User: The target is a STAS/SEC14 domain-containing protein from Gammaproteobacteria.

Target sequence: MKGQITITHEGDHIKVLADGEKSYQFAEALWSQVIDECQKNQCFNVLGIATTTVPIETYDALEMADLFERLEIDGQYRIAWVEMNPEAYRTIFFIESVLSNRGLPGRVFLEVEEARNWLLKASHS

Starting nanobody, numbered sequentially: QVQLVESGGGLVQPGGSLRLSCAASGFISGIYYMGWYRQAPGKQRELVARFVSWFLEVYADSVKGRFTISGDNAKNTVYLQMNSLKPEDTAVYYCNAATRLSPGKGDYEQYWGQGTQVTVSS

The two are predicted to dock like this:
Amino acid sequence: MKGQITITHEGDHIKVLADGEKSYQFAEALWSQVIDECQKNQCFNVLGIATTTVPIETYDALEMADLFERLEIDGQYRIAWVEMNPEAYRTIFFIESVLSNRGLPGRVFLEVEEARNWLLKASHS
Amino acid sequence: QVQLVESGGGLVQPGGSLRLSCAASGFISGIYYMGWYRQAPGKQRELVARFVSWFLEVYADSVKGRFTISGDNAKNTVYLQMNSLKPEDTAVYYCNAATRLSPGKGDYEQYWGQGTQVTVSS
């Protein structure tokens, strides 16, 4: 088993729990499935929670931006990603910056409740 | 012509187990994902489990820890091991498979099986 995710539609957002080796193959499969669920449920708020602790190389940021563009993940989506391991947070934060520079969605948090509050506050406005 | 052939449904008591299988027959190139949805009477069809790129296991929260999906790429076949079955698992289970229509896009051609009944009751 190389990777496992759990996807739940919780009314006003899609929740994704991700457990597995961090790799481009894992990311591609994960985001393809998340986008599929968003479209099927017509729900474009995404809360992702990473449970893995494996560090990600910084060059992965450009591949993630390319992936988002290929999957047409645009401003229709509101994405909060939680990385609770502080060592991984810096790498993921860099990915957020690369995404932002290309006008792509995604914001990174260390804590689930902060991410949920950010994600759902905009949905209520 | 592609057909999905399901087997393994049936009647079982709470706490029991069943193993579903689904094989794609006919010529099919590049299955990207394959798995299972279910639909109980009066409810919407929902994802149960999916095997993506013969690599990633995807589960609904309601079945995680009880159901395990696996697959055999060489046979274009997936299996769903269902343990600790509950009455709320009663539904028609549909096999679903998809091939990508365009590289790097979310366009899929989807295939569906006819469904197999799973009934969990005393």
């Amino acid at each position: 088993m190389k990777g496992q995710i759990t996807i739940t539609h919780e009314g006003d957002h899609i929740k994704v729990l991700a457990d597995g080796e961090k790799s481009y193959q894992f990311a591609e499969a994960l985001w393809s499935q998340v986008i599929d669920e968003c479209q099927k449920n017509q729900c474009f708020n995404v809360l992702g929670i990473a449970t893995t602790t494996v560090p990600i190389e910084t060059y992965d940021a450009l591949e993630m931006a390319d992936l988002f563009e290929r999957l047409e993940i645009d401003g229709q989506y509101r994405i909060a990603w939680v990385e609770m391991n502080p060592e991984a947070y810096r790498t993921i934060f860099f990915i957020e910056s690369v995404l932002s520079n290309r006008g792509l969605p995604g914001r990174v948090f260390l804590e689930v409740e902060e991410a949920r509050n950010w994600l759902l506050k905009a949905s209520h406005s | 012509q592609v057909q999905l052939v399901e087997s393994g449904g049936g009647l079982v008591q709470p706490g029991g187990s069943l193993r579903l299988s689904c094989a794609a027959s006919g010529f099919i190139s590049g299955i990207y994902y394959m798995g299972w949805y279910r639909q109980a009477p009066g409810k919407q069809r929902e994802l149960v489990a999916r095997f993506v790129s013969w690599f990633l296991e995807v589960y609904a929260d309601s079945v995680k820890g009880r159901f395990t999906i696996s697959g055999d790429n060489a046979k274009n076949t997936v299996y769903l091991q269902m343990n600790s079955l509950k009455p709320e698992d009663t539904a028609v289970y549909y096999c679903n498979a998809a091939t990508r229509l365009s590289p790097g896009k979310g366009d899929y051609e989807q295939y569906w099986g006819q469904g197999t009944q799973v009934t969990v009751s005393s």

Expert: All structures and binding effects here are inferred by computation, not observed.

User: The first step is R50I/V52L/F55W in the binder's CDR2. R50 bonds to the target's Q33 and D36, V52 rests against Q33, and F55 against K2, Q25 and F26. How does binding shift, if at all?

Expert: It is predicted to shift downward, so the starting design remains the running best. No reliable pose emerges. Losing the R50 salt bridge may matter, but the three substitutions cannot be separated.

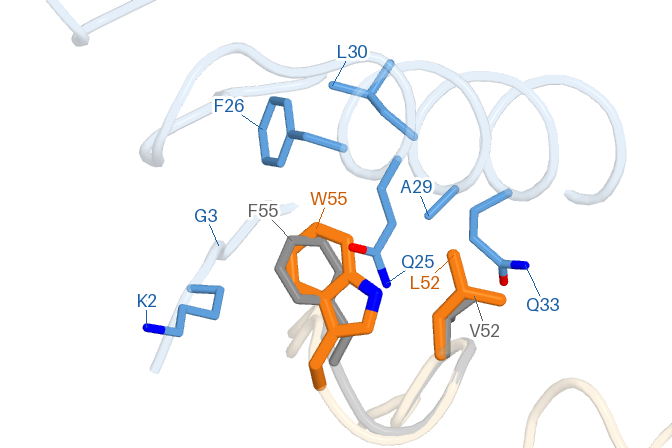
F55W and V52L overlaid on the earlier pose near target F26 and Q33, with old side chains gray, new ones orange and target residues blue. These views use one predicted model apiece and draw its polar contacts as dashes; a bond that most other predictions lack is treated as absent in the text.

User: Would F55W/Y108K make the binder better? F55 has those same contacts, and Y108 in CDR3 grazes the target's S32.

Expert: Probably, yes, and both carry forward. W55 keeps the old contacts and adds the target's G3, while K108 forms a salt bridge with D36. The broader ring and the complementary charge could each contribute.

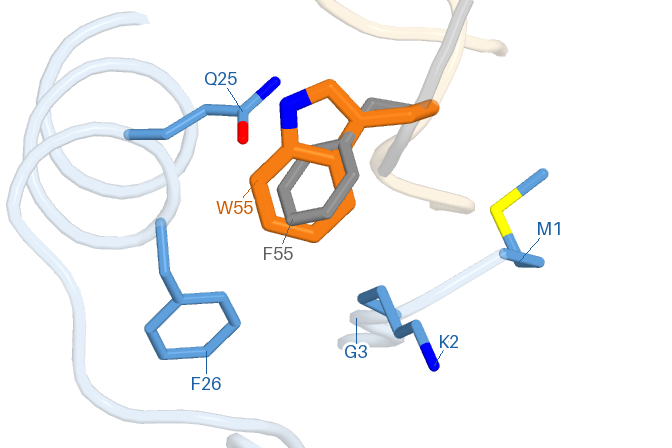
F55W beside target K2, G3, Q25 and F26.

User: What is the net effect of G106I? This CDR3 glycine has no stable contact with the target.

Expert: A large predicted gain, giving a new running best. I106 lies against the target's helix at S32 and D36, and binder Y33 now engages Q33 and D36, though a few CDR2 contacts lapse. The branched side chain may fill empty space and steady the loop.

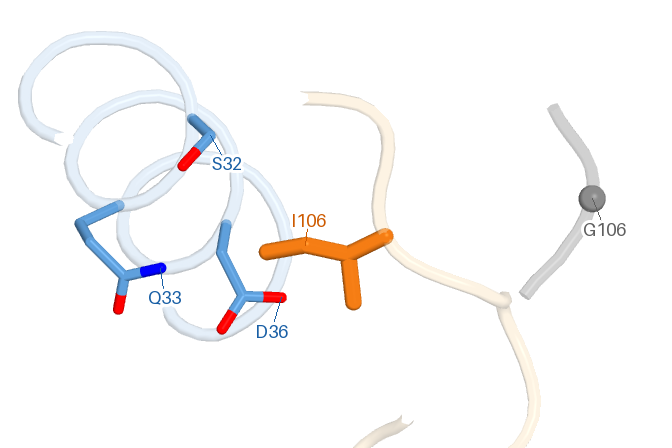
G106I near target S32, Q33 and D36, with the old binder overlaid on the new pose.

User: V52 touches the target's Q33, G104 skims E28, S32 and L71, and K105 pairs with E72. Tell me plainly whether V52K/G104A/K105R helps or harms.

Expert: It harms predicted binding badly and is dropped. With no dependable pose, I can only suggest that a long, charged lysine fits poorly in valine's place, or that position 104 needs glycine's flexibility.

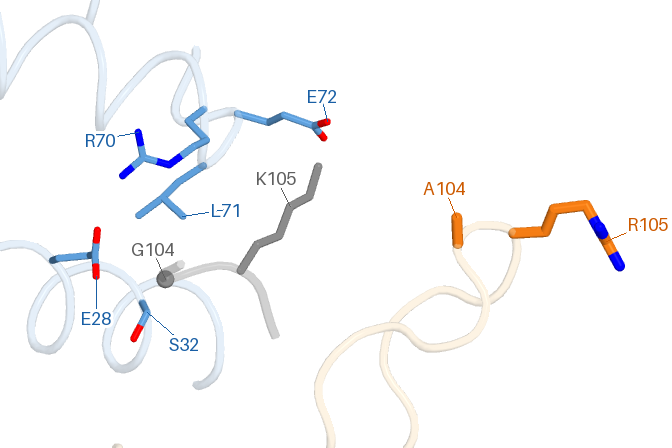
G104A and K105R overlaid on the earlier pose near target E28, L71 and E72.

User: How does binding shift with E57G/V58G? In CDR2, E57 pairs its backbone with the target's G3 and I5 and hydrogen-bonds to Q4, while V58 sits against I5 and I7.

Expert: Sharply downward in the prediction, with no trustworthy pose, so the pair is rejected. This stretch pairs with a target strand, and two glycines probably make it too floppy while removing valine's hydrophobic contact.

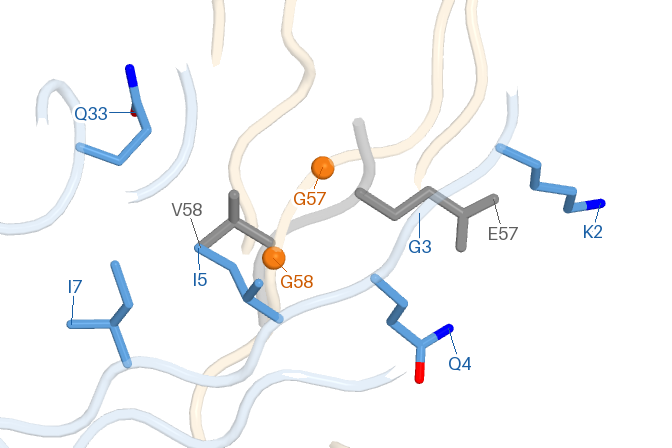
E57G and V58G overlaid on the earlier pose along target G3, Q4, I5 and I7.

User: Would Y32T/V52S improve it? Y32 in CDR1 hydrogen-bonds to the target's S32, and V52 touches Q33.

Expert: Probably not; it looks far worse and is discarded. The binder cannot be placed with confidence. Both side chains shrink, which could leave gaps against the target's helix.

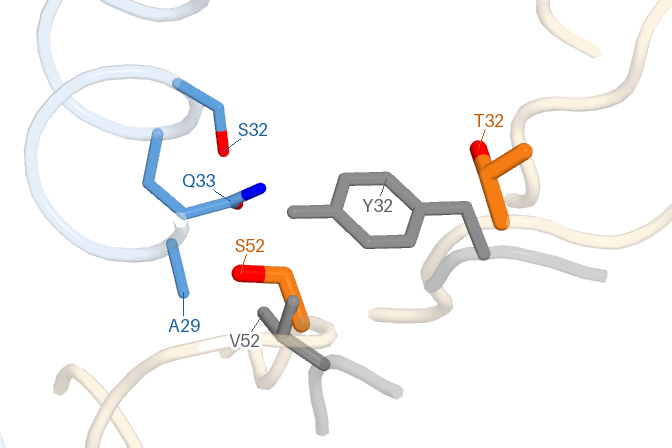
Y32T and V52S overlaid on the earlier pose near target A29, S32 and Q33.

User: What is the net effect of G104L alone? G104 only brushes the target's E28, S32 and L71.

Expert: A large computed loss, so glycine stays. L104 does settle against the target's E28, R70 and L71, but binder I106 loses S32. Added contact is no guarantee of a gain: a side chain here may distort CDR3.

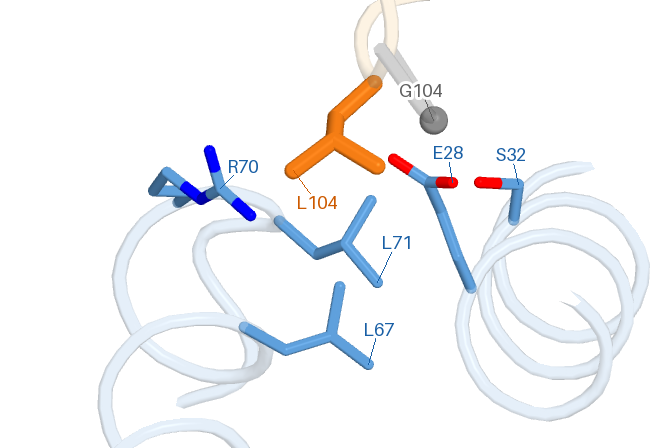
G104L among target E28, R70 and L71.

User: W55 now covers the target's M1, K2, Q25, F26 and A29. Does W55R help or harm?

Expert: It is predicted to harm greatly, and W55 stays. Of those contacts, arginine keeps only M1. The patch seems to need a broad aromatic face, and a positive charge near the target's K2 may also be unwelcome.

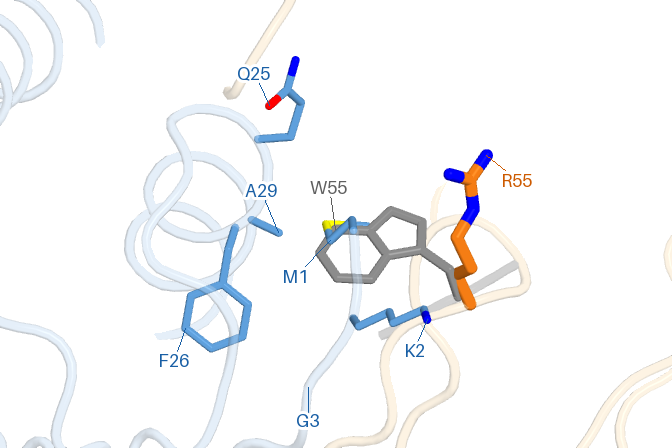
W55R near target M1, K2, Q25 and F26.

User: How does binding shift with Y59N/G104N? Y59 in CDR2 leans on the target's Q4 and makes backbone bonds with I5 and I7; G104 has only its glancing contacts.

Expert: Steeply downward, by prediction, so neither is kept. No convincing pose appears. Losing the ring or the glycine could be responsible.

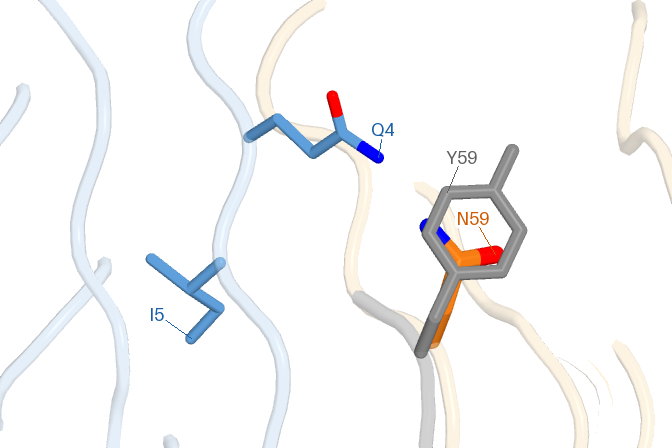
Y59N beside target Q4 and I5.

User: Would W55D/I106Y make it better? W55 covers the target's patch around F26, and I106 touches S32 and D36.

Expert: Probably not; it looks much worse, lacks a reliable pose and is set aside. Aspartate, like arginine, replaces the aromatic face with a charge, though the bulkier Y106 may share the blame.

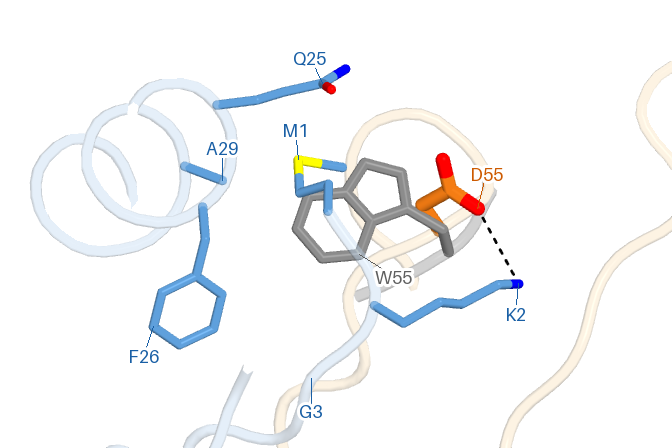
W55D near target K2, Q25 and F26.

User: What is the net effect of R50K/K105L/Q110E? R50 bonds to the target's Q33, D36 and E37, close to the like-charged K40. In CDR3, K105 pairs with E72 and Q110 hydrogen-bonds to K40.

Expert: A net predicted gain, and all three join the running best. K50 keeps arginine's partners, L105 trades its salt bridge for contact with the target's S32, and E110 forms a salt bridge with K40 despite lying near D36. Binder R100 and K108 pair with target E28 and D36 respectively, while I106 leaves S32 and D36. Better charge matching is plausible, but no single substitution can take the credit.

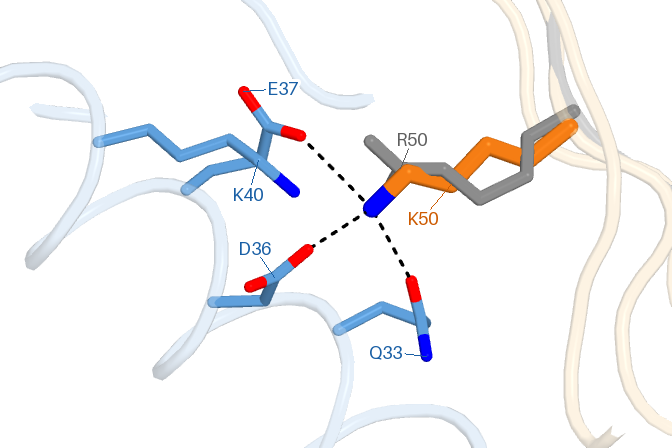
R50K among target Q33, D36, E37 and K40.

User: K50 holds the target's Q33, D36 and E37, and G104 just reaches L71. Does K50Y/G104S help or harm?

Expert: It harms heavily in the model and is dropped. Y50 only grazes the target's Q33 and K40, and S104 hardly reaches R70. The lost salt bridges are a likely cause, though the glycine is gone too.

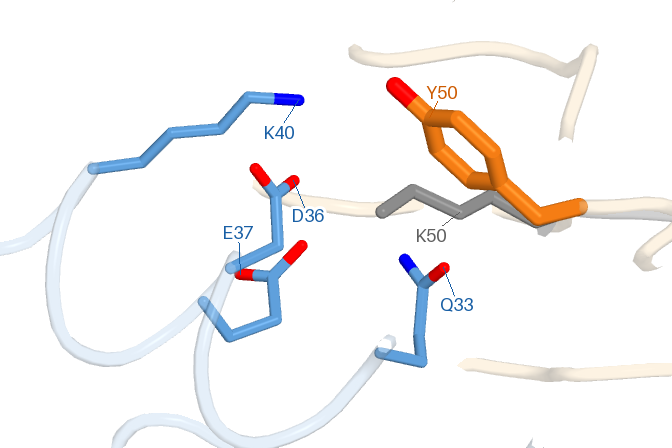
K50Y near target Q33, D36, E37 and K40.

User: How does binding shift with Y33E/I106V? Y33 in CDR1 rests on the target's Q33 and hydrogen-bonds to D36 and K40; I106 now touches E72.

Expert: Far downward, as computed, so neither stays. E33 bonds to the target's Q33 but puts a negative charge beside D36, which probably repels it. V106 holds no lasting contact, and binder framework residue Y37 loses contacts with target E37 and K40.

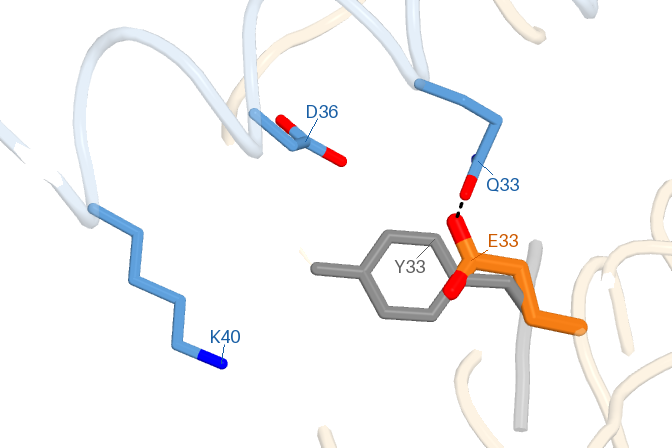
Y33E near target Q33, D36 and K40.

User: Would K50R/V52I make it better? K50 bonds to the target's Q33, D36 and E37, and V52 touches Q33.

Expert: Probably not; it looks far worse and is rejected. R50 retains the target's Q33 and D36 but misses E37, I52 only skims A29 and Q33, and binder Y33 loses its hold on the helix. Arginine served in earlier designs, so crowding by isoleucine is a reasonable but untested explanation.

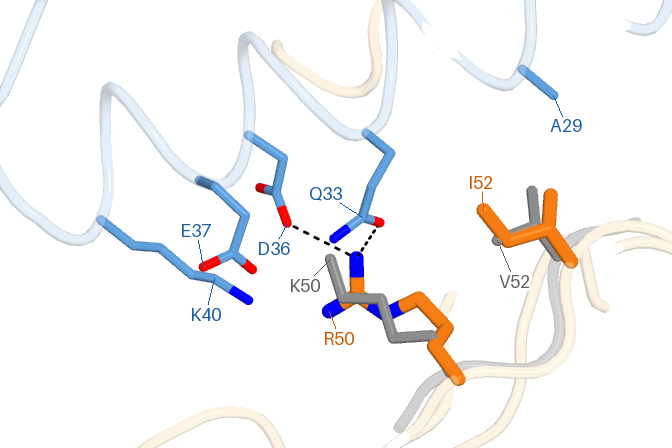
K50R and V52I near target A29, Q33, D36 and E37.

User: What is the net effect of E57L/R100Y? E57 bonds to the target's G3, Q4 and I5, and R100 in CDR3 forms a salt bridge with E28.

Expert: A large predicted loss with no credible pose, so the running best stands. Leucine could still pair through its backbone, but neither new side chain can reproduce the old polar link, which may explain the drop.

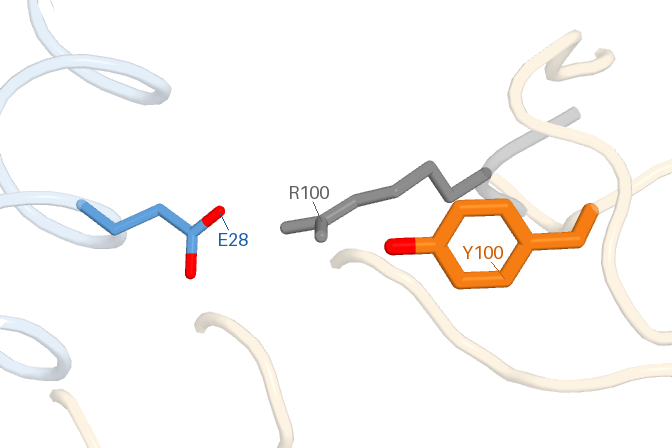
R100Y overlaid on the earlier pose beside target E28.

User: L56 in CDR2 nestles among the target's G3, Q4, I5, F26 and A29, and R100 pairs with E28. Does L56N/R100G help or harm?

Expert: It is expected to harm severely and is discarded. The pose is uncertain, but asparagine likely suits that largely hydrophobic niche poorly, and glycine cannot make the salt bridge.

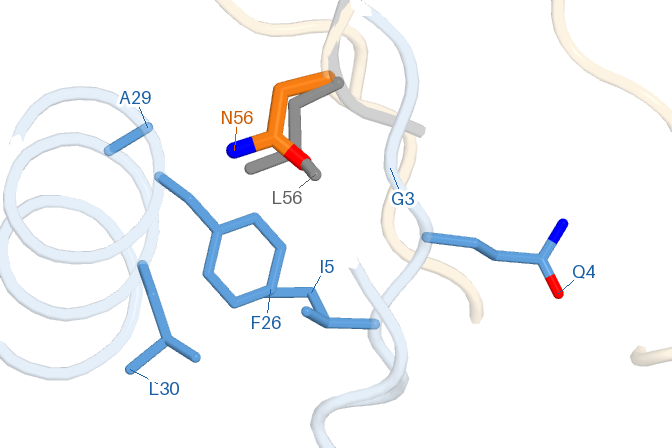
L56N overlaid on the earlier pose among target I5, F26 and A29.

User: How does binding shift with Y32H/Y59N? Y32 touches and hydrogen-bonds to the target's S32, while Y59 leans on Q4 and pairs with I5 and I7.

Expert: Strongly downward in the prediction, so both tyrosines stay. H32 hardly reaches the target's S32 and Q33. N59 keeps the backbone pairing and bonds to T6, but binder E57 and K64 lose their bonds to Q4. The Y59 ring may help organize that cluster.

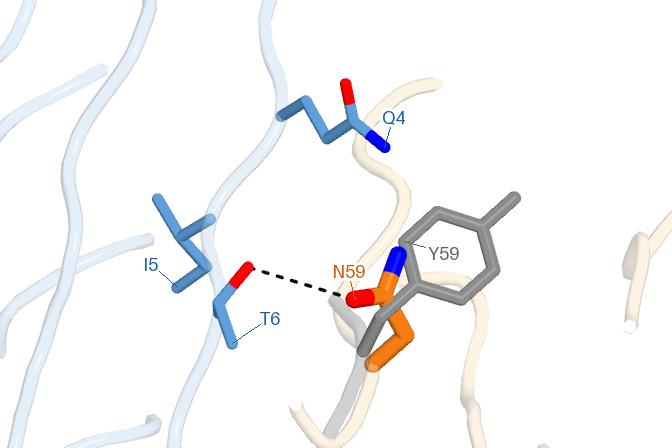
Y59N beside target Q4, I5 and T6.

User: Would Y32W alone make it better? Y32 has that same contact and hydrogen bond with the target's S32.

Expert: Probably not; it looks far worse and is not kept. W32 spreads over the target's E28, A29 and S32 but loses the hydrogen bond, and binder Y33, Y37 and W55 each lose a contact. Tyrosine's particular size and hydroxyl seem to matter.

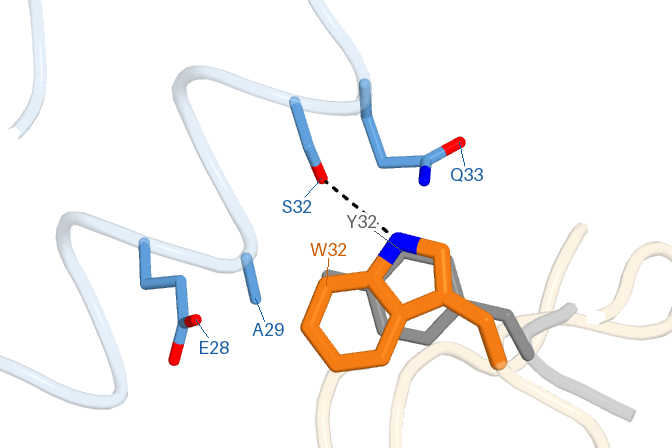
Y32W near target E28, A29, S32 and Q33.

User: Which design is best overall, and what does this target want?

Expert: The best carries R50K/F55W/K105L/G106I/Y108K/Q110E. It has a confidently modelled interface and is predicted to bind far better than the start.

Its sequence: QVQLVESGGGLVQPGGSLRLSCAASGFISGIYYMGWYRQAPGKQRELVAKFVSWWLEVYADSVKGRFTISGDNAKNTVYLQMNSLKPEDTAVYYCNAATRLSPGLIDKEEYWGQGTQVTVSS

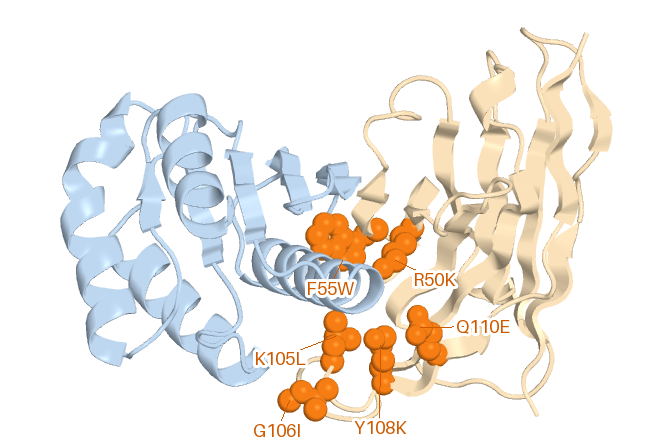
The final complex, target pale blue and binder pale orange, with side chains that differ from the start as orange spheres.

The predictions favor a CDR2 whose E57, V58 and Y59 run along the target's strand from G3 to I7, with an aromatic W55 and a hydrophobic L56 against the area around F26.

Along the target's helix, they favor tyrosines at binder positions 32 and 33, a compact V52, and complementary charges: K50 for D36 and E37, K108 for D36, R100 for E28 and E110 for K40. In CDR3 they favor glycine at 104 followed by hydrophobic L105 and I106. Of the gains, only G106I is shown in isolation.

The clearest things to avoid are arginine at 55, leucine at 104 and tryptophan at 32. On evidence from combined substitutions, the predictions also disfavor glycines in the paired strand, a polar residue at 56, an acid at 33 or 55, and removing the positive charge at 50 or 100.